# Designing a minibinder against SdhE

The target is the FAD assembly factor SdhE from Kiloniellaceae.

Target sequence: MTEMTEREKRLKKLNFRADHRGIRELDILVGGFAKQYLEKLSDLELDQFEALMHVPDQQFYAILRRERDIPEQLDCPLLRQMIDYAIQQKTDLR

Starting binder: SSRLRRRIRRLAKVAGIDKKDVEEYFEIVDPAVERGNYDDLRELIEILKDHARGNPEARDEYKKAMKELRKHQ

Backbone model:
């Protein structure tokens, strides 16, 4: 059996958290983003993603839909990438 | 830690989380738990609780799981 690296373990734990938010729309957006991009992120970007997983779900969903401005303390390149992803998902669903 | 894992499995079942996902999480964190680091299991309990927000049975199972976790603190 192949042993997982520490990075692989981290990715699997983060994917679990992204898929199990508890709001269906957020599960789709955050879980979908994680499935597609998380493996490609740098360690710094993974740190940003992990911090964003602690944002309350209603606030996070509102930010991703651009219904709230990005709070300065949460503004990072990864969050902006997730917002772009969320907007692209709405366009693709048309 | 077998009692703790049983409580977490019960919480996950009530939360509607796929048993396979929970067991894979256990496999990932087992080495740290064997070294006495329960941080990842605490995080799992919180994820399961948040996923089942508003479910009284899940709230009860969460309390039981946290009580069991504290025995290892």
């Amino acid at each position: 059996m192949t042993e997982m690296t520490e990075r692989e373990k981290r990715l699997k734990k983060l994917n679990f958290r992204a898929d199990h938010r508890g709001i269906r729309e957020l599960d789709i957006l955050v879980g979908g983003f994680a499935k597609q991009y998380l493996e490609k992120l740098s360690d710094l970007e993974l740190d940003q993603f992990e911090a964003l997983m602690h944002v309350p779900d209603q606030q996070f969903y509102a930010i991703l839909r651009r219904e709230r401005d990005i709070p300065e303390q949460l503004d990072c390149p990864l969050l902006r990438q997730m917002i772009d992803y969320a907007i692209q998902q709405k366009t693709d669903l048309r | 830690s077998s009692r703790l894992r049983r409580r977490i499995r019960r919480l996950a079942k009530v939360a509607g989380i796929d048993k396979k996902d929970v067991e894979e999480y256990f496999e990932i964190v087992d080495p740290a738990v064997e070294r006495g680091n329960y941080d990842d299991l605490r995080e799992l309990i919180e994820i399961l609780k948040d996923h089942a927000r508003g479910n009284p049975e899940a709230r009860d199972e969460y309390k039981k799981a946290m009580k069991e976790l504290r025995k290892h603190q």

All structures and binding effects here come from computation, not measurement.

## 1. H51K

Problem: The starting binder is the first parent sequence, the best so far. Its H51, in helix 3, rests against target loop residues H20 and G22. What does H51K do?

Solution: The variant scores above the parent and replaces it. K51 still touches target H20, hydrogen-bonds to the backbone of target R21 and forms a salt bridge with target D27. Lysine's reach and positive charge probably explain the gain.

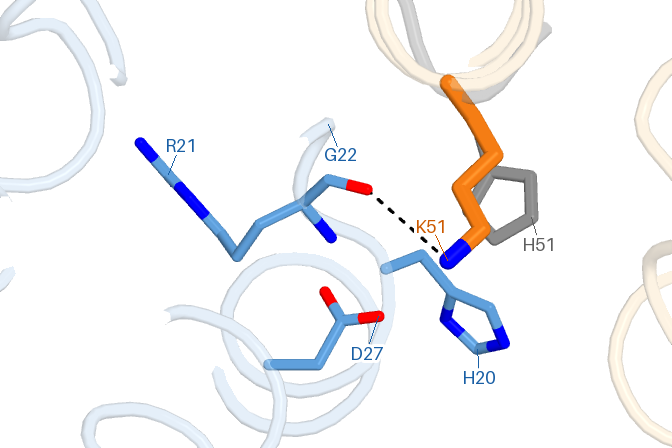
H51K near target H20, R21, G22 and D27, with the old side chain gray, the new one orange and target residues blue. Each close-up shows one of several predicted models, with close polar atoms joined by dashes; the text goes by what most predictions agree on, which may be fewer bonds.

## 2. D21N, V22I, L44F, K51L

Problem: In helix 2, binder D21 touches target F16 and hydrogen-bonds to target H20, while V22 grazes F16. In helix 3, L44 lies against F16 and K51 pairs with target D27. How do these swaps fare together?

Solution: Predicted affinity is far lower, so the parent stays. F44 still meets target F16, but N21, I22 and the unchanged I47 do not. Both N21 and L51 touch target H20 without their former polar bonds. These losses may all contribute.

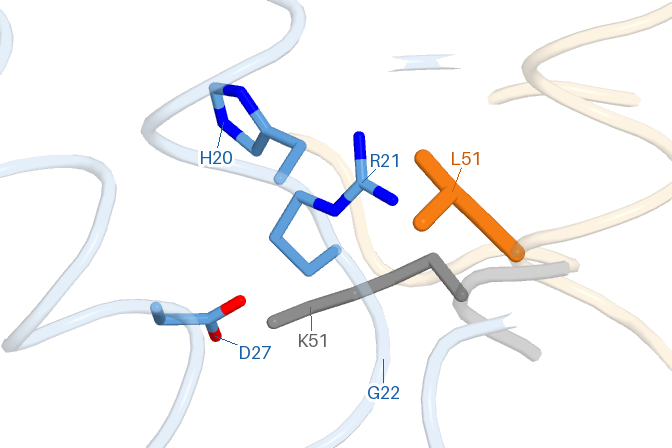
K51L near target H20, R21, G22 and D27.

## 3. D21T

Problem: Binder D21 contacts target F16 and H20, hydrogen-bonding to the latter. What happens with threonine?

Solution: It underperforms in silico and is dropped. T21 keeps only the F16 contact. Giving up the bond to target H20 with nothing to replace it is the likely cost.

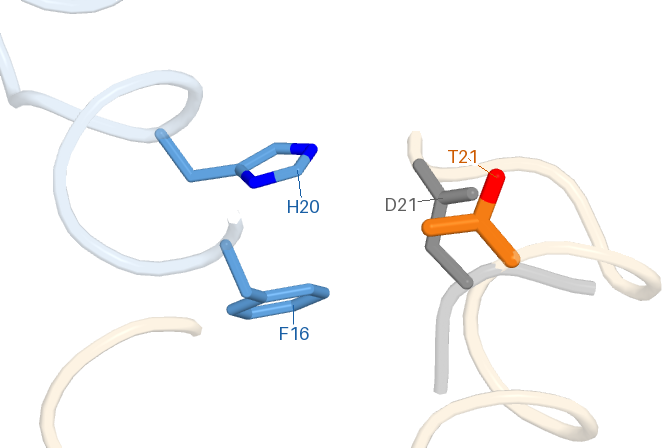
D21T near target F16 and H20.

## 4. V22I, I28Y

Problem: Binder V22 brushes target F16, and I28, also in helix 2, sits against target K9, K12 and K13. What do larger side chains do?

Solution: This pair scores far below the parent and is discarded. I22 packs against target F16, but Y28 touches target M4 and K12, leaving K9 and K13. Binder D21 loses its hydrogen bond to target H20, and binder D50 lies near the similarly charged target D57, suggesting that the interface shifts unfavorably.

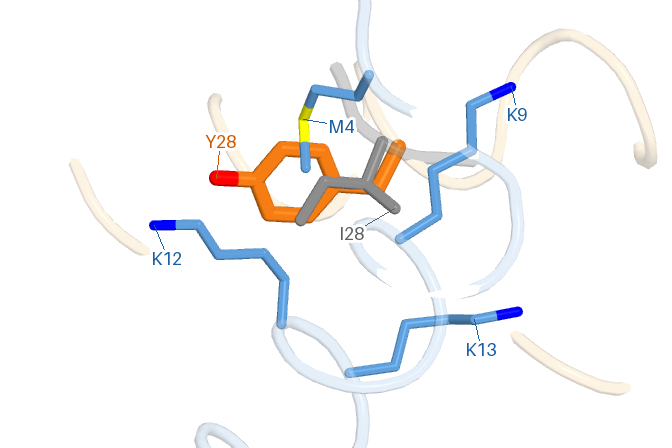
I28Y near target M4, K9, K12 and K13.

## 5. Y25W, I28D

Problem: On helix 2, binder Y25 covers target K13 and F16, beside I28 on the target's lysines. What follows from tryptophan and aspartate here?

Solution: The variant underperforms badly in silico, and the parent stands. No reliable binding pose emerges. Aspartate may be a poor substitute for packing against the lysines' hydrocarbon stems, or tryptophan may not fit.

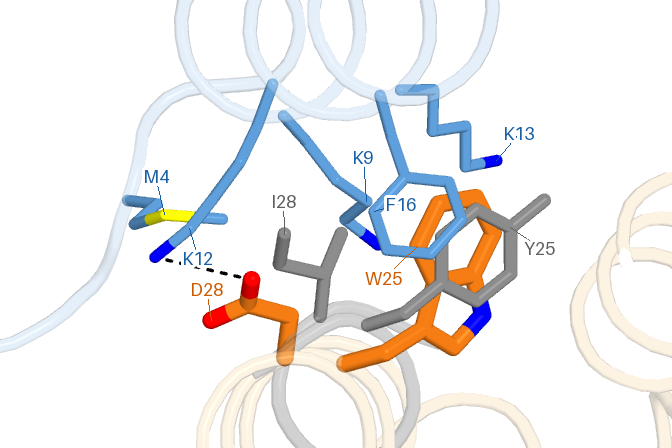
I28D and Y25W near target M4, K9, K12, K13 and F16.

## 6. I17E, D21E, E43S, K51E

Problem: Binder loop residue I17 touches target H20, as does D21. Binder E43, in helix 3, forms a salt bridge with target R17, and K51 with target D27. How does this combination compare?

Solution: Predicted affinity falls far below the parent's, and none of the swaps is kept. The model cannot place the binder confidently. Removing the charged partners of target R17 and D27 is a plausible cause.

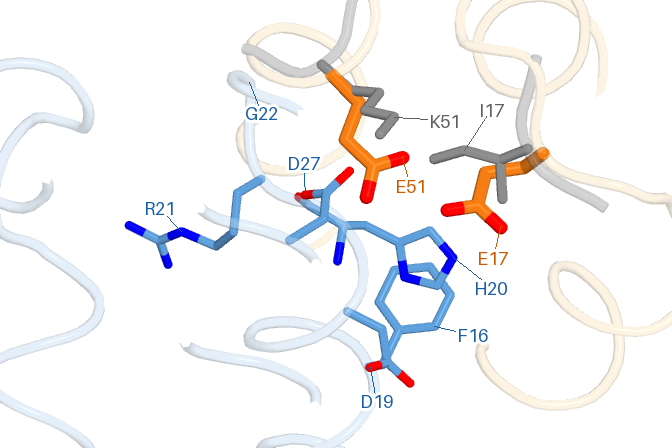
K51E and I17E overlaid on the parent's pose, near target F16, D19, H20, R21, G22 and D27.

## 7. L48V, D50N

Problem: In helix 3, binder L48 makes no steady target contact, and D50 only skims target G22. What do these swaps change?

Solution: The variant outperforms the parent in silico, and both swaps carry forward. V48 also lacks a steady contact, while N50 hydrogen-bonds to target D57. A neutral amide plausibly suits that acid better than aspartate does, though neither swap is tested alone.

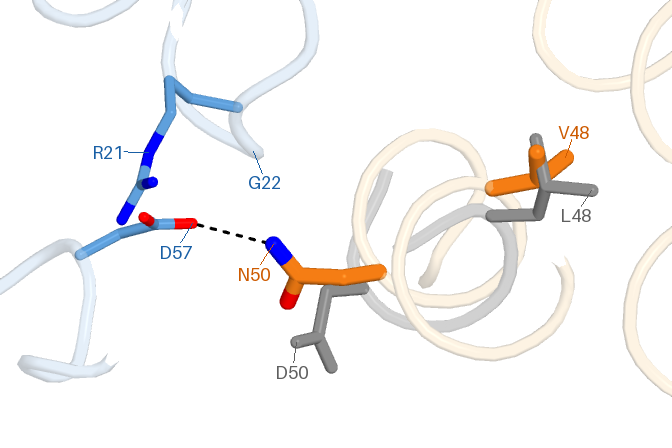
D50N and L48V near target R21, G22 and D57.

## 8. Y25R

Problem: The ring of binder Y25 lies across target K13 and F16. How does arginine compare?

Solution: Predicted affinity is lower, so tyrosine stays. R25 touches target K13 but not F16. It probably suffers from losing the aromatic packing and putting positive charge beside a lysine.

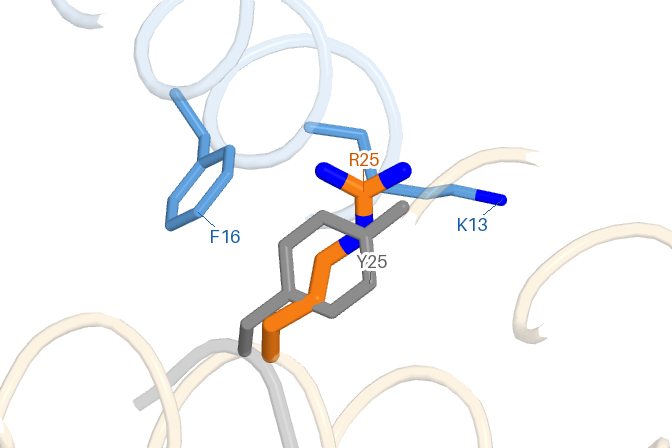
Y25R near target K13 and F16.

## 9. N37E

Problem: Binder N37 sits in a loop, without steady target contact. What does an acid do here?

Solution: The variant scores about level with the parent, which is retained. E37 does not engage the target either, which likely explains why it matters so little.

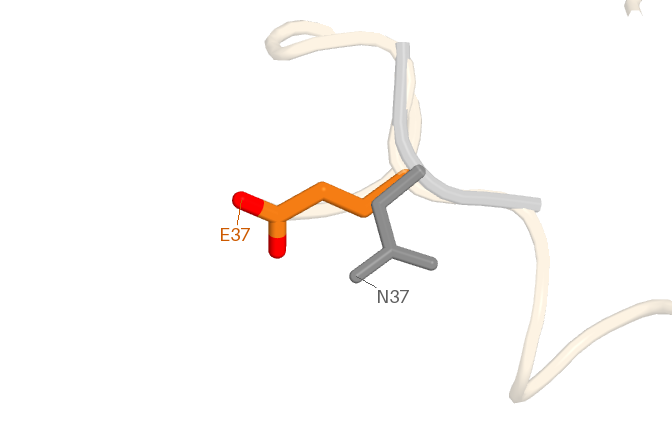
N37E, with no target residue close enough to draw.

## 10. E43N, L44Y

Problem: Binder E43 pairs with target R17, and its neighbor L44 presses on target F16. What happens when both change?

Solution: The variant scores far below the parent and is set aside. Its pose is uncertain. Asparagine cannot form the salt bridge, and tyrosine may crowd target F16; this variant cannot separate the two effects.

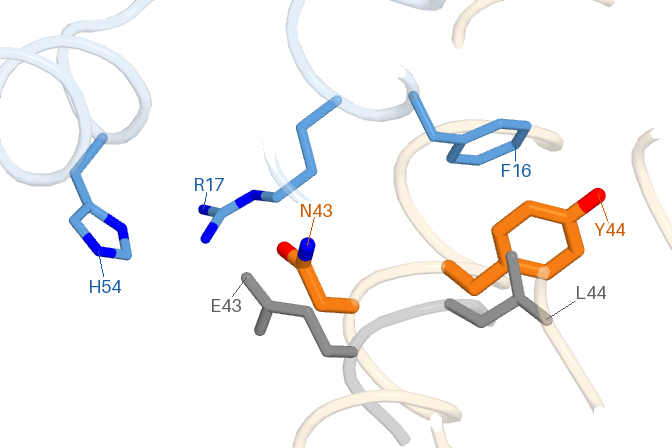
E43N and L44Y near target F16, R17 and H54.

## 11. I17K, D21R, V29M, E43M

Problem: Binder I17 and D21 both contact target F16 and H20. Binder V29, in helix 2, grazes target K13, and E43 pairs with target R17. What is the effect of these swaps?

Solution: Predicted affinity is much lower, leaving the parent in place. No dependable pose is found. The swaps remove acids and add bases opposite a target helix rich in lysine and arginine, so repulsion may contribute.

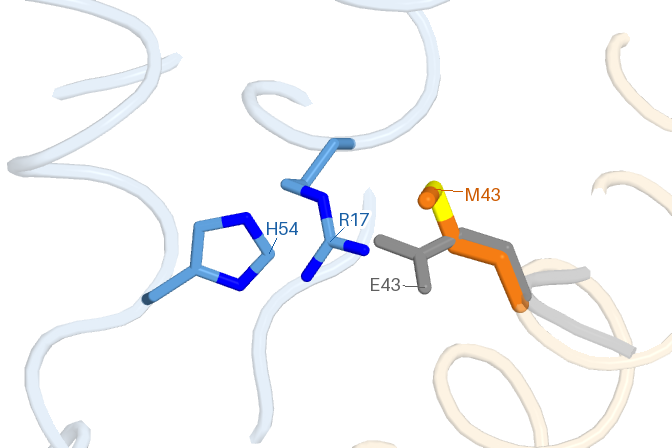
E43M overlaid on the parent's pose, near target R17 and H54.

## 12. D21Q, K51E

Problem: Binder D21 hydrogen-bonds to target H20, and K51 pairs with target D27. How do glutamine and glutamate fare?

Solution: They underperform by a wide margin in silico and are not kept. Q21 preserves the hydrogen bond and touches target F16, but E51 puts negative charge beside target D27. Turning attraction into repulsion is the likelier problem.

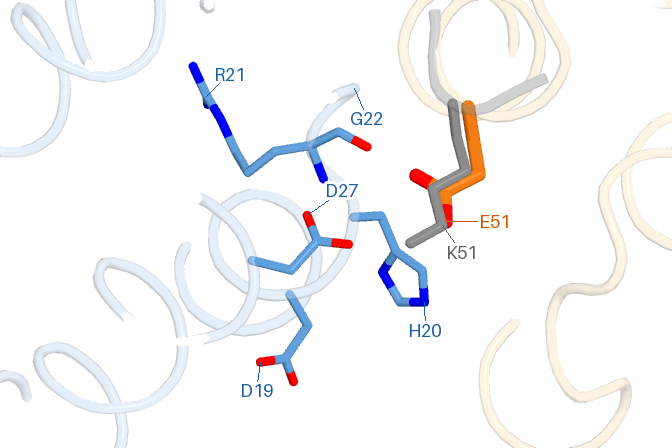
K51E near target D19, H20, R21, G22 and D27.

## 13. D21F, D40S, E43D, R53K

Problem: Binder D21 meets target F16 and H20. Binder D40 and E43 in helix 3, and R53 in a loop, form salt bridges with target K13, R17 and D57, respectively. What comes of changing them together?

Solution: The result scores far below the parent, which remains. The binder finds no convincing placement. Possible causes include F21's bulk, S40's lack of charge and D43's shorter reach.

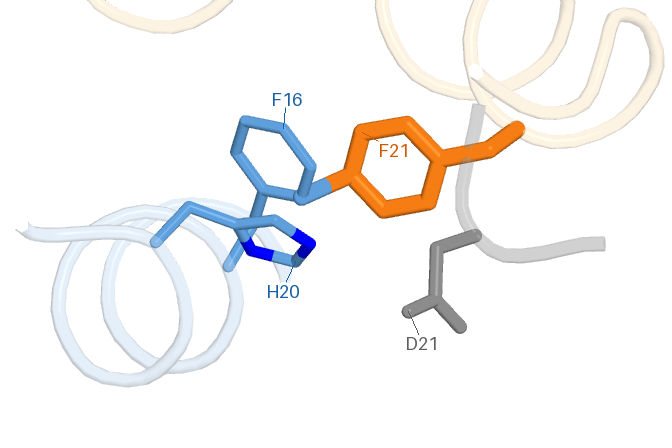
D21F near target F16 and H20.

## 14. I17S, D21S, V22L, R53Q

Problem: Binder I17 and D21 contact target F16 and H20, with D21 supplying a hydrogen bond. Binder V22 brushes F16, and R53 pairs with target D57. How does this set perform?

Solution: Predicted affinity is higher, and the variant becomes the parent sequence. S17 now hydrogen-bonds to target H20, while S21 and L22 pack against target F16. Q53 gives up the salt bridge and only skims target G22. Elsewhere on the binder, V48 reaches F16, I47 reaches H20, and N50 bonds to H20's backbone.

Smaller side chains may let the binder settle closer, with S17 replacing the bond that D21T simply lost. No single swap can be credited.

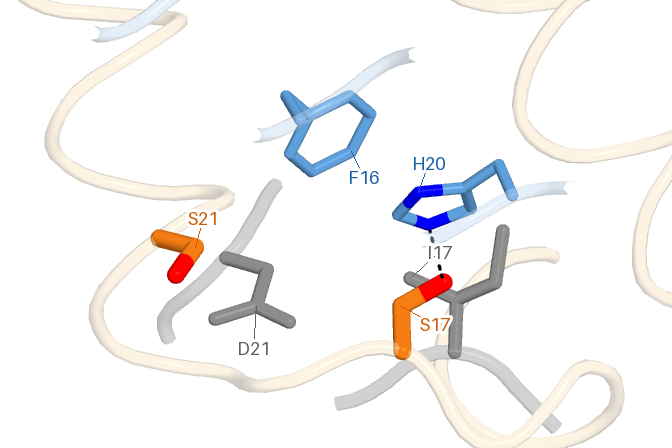
I17S and D21S near target F16 and H20.

## 15. L44Y

Problem: Binder L44 sits against target F16. What does tyrosine do on its own?

Solution: It underperforms severely in silico, so leucine stays. No trustworthy pose remains. The site probably lacks room for a ring, consistent with the earlier variants carrying L44F or L44Y.

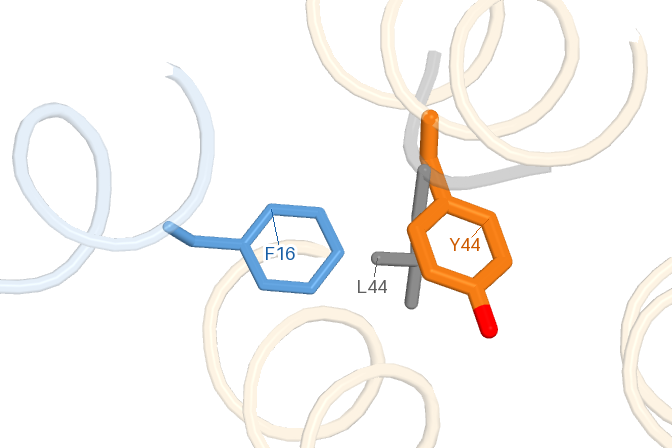
L44Y near target F16.

## 16. L22G, K51F

Problem: Binder L22 contacts target F16. Binder K51 touches target H20, bonds to the backbone of target D19 and pairs with target D27. What follows from glycine and phenylalanine?

Solution: The variant scores far below the parent and is dropped. Its placement is unresolved. Glycine removes packing and can loosen a helix, while phenylalanine cannot make lysine's polar bonds; either could be responsible.

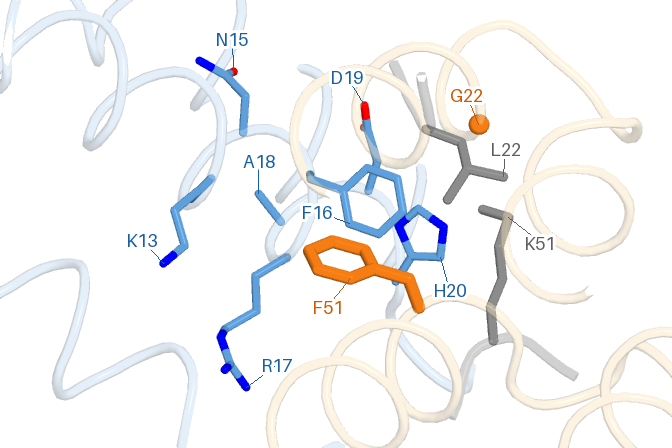
K51F and L22G overlaid on the parent's pose, near target K13, F16, D19, H20 and their neighbors.

## 17. K51E

Problem: Binder K51 engages target D19, H20 and D27. What does reversing its charge alone do?

Solution: Predicted affinity is far lower, and lysine is retained. The model offers no credible pose. Repulsion from target D27 is the likely reason, as in variant 12.

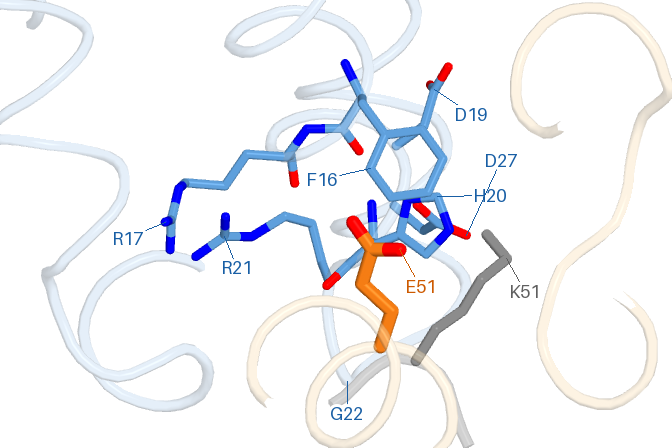
K51E overlaid on the parent's pose, near target D19, H20, D27 and their neighbors.

## The final design

Variant 14 is the best overall, carrying I17S, D21S, V22L, L48V, D50N, H51K and R53Q. It scores far above the starting binder, with a confidently predicted interface.

Final sequence: SSRLRRRIRRLAKVAGSDKKSLEEYFEIVDPAVERGNYDDLRELIEIVKNKAQGNPEARDEYKKAMKELRKHQ

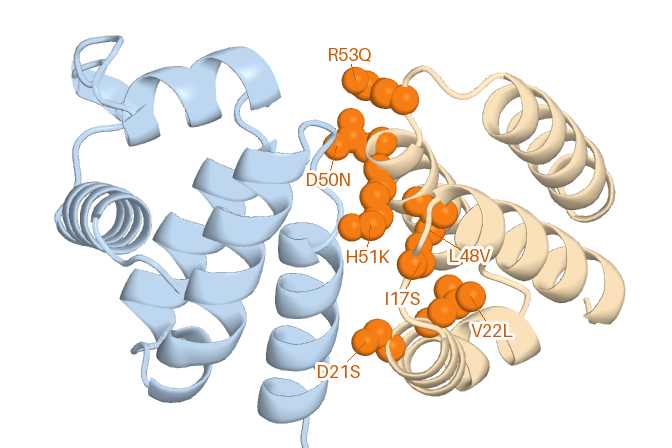
The final complex, with the target pale blue, the binder pale orange and side chains that differ from the start as orange spheres.

## What the target wants

The predictions favor close packing around target F16, supplied by binder S21, L22, Y25, L44, I47 and V48. Single swaps support leucine over tyrosine at 44 and tyrosine over arginine at 25. Binder I28 extends the packing to target M4, K9, K12 and K13.

Around this patch, the favored design matches charges: binder E24, D40 and E43 face target K12, K13 and R17, while binder K51, the best-supported charge, meets target D27. It also offers hydrogen bonds, from binder S17 to target H20 and from N50 to H20's backbone and target D57, although these residues arrive in combined swaps.

The predictions argue against an acid at binder position 51, a ring at 44, arginine at 25, and leaving target H20 without a hydrogen-bond partner. Every variant that alters binder I28 or E43 also scores far lower, but always alongside other swaps, so the case for keeping them is less direct.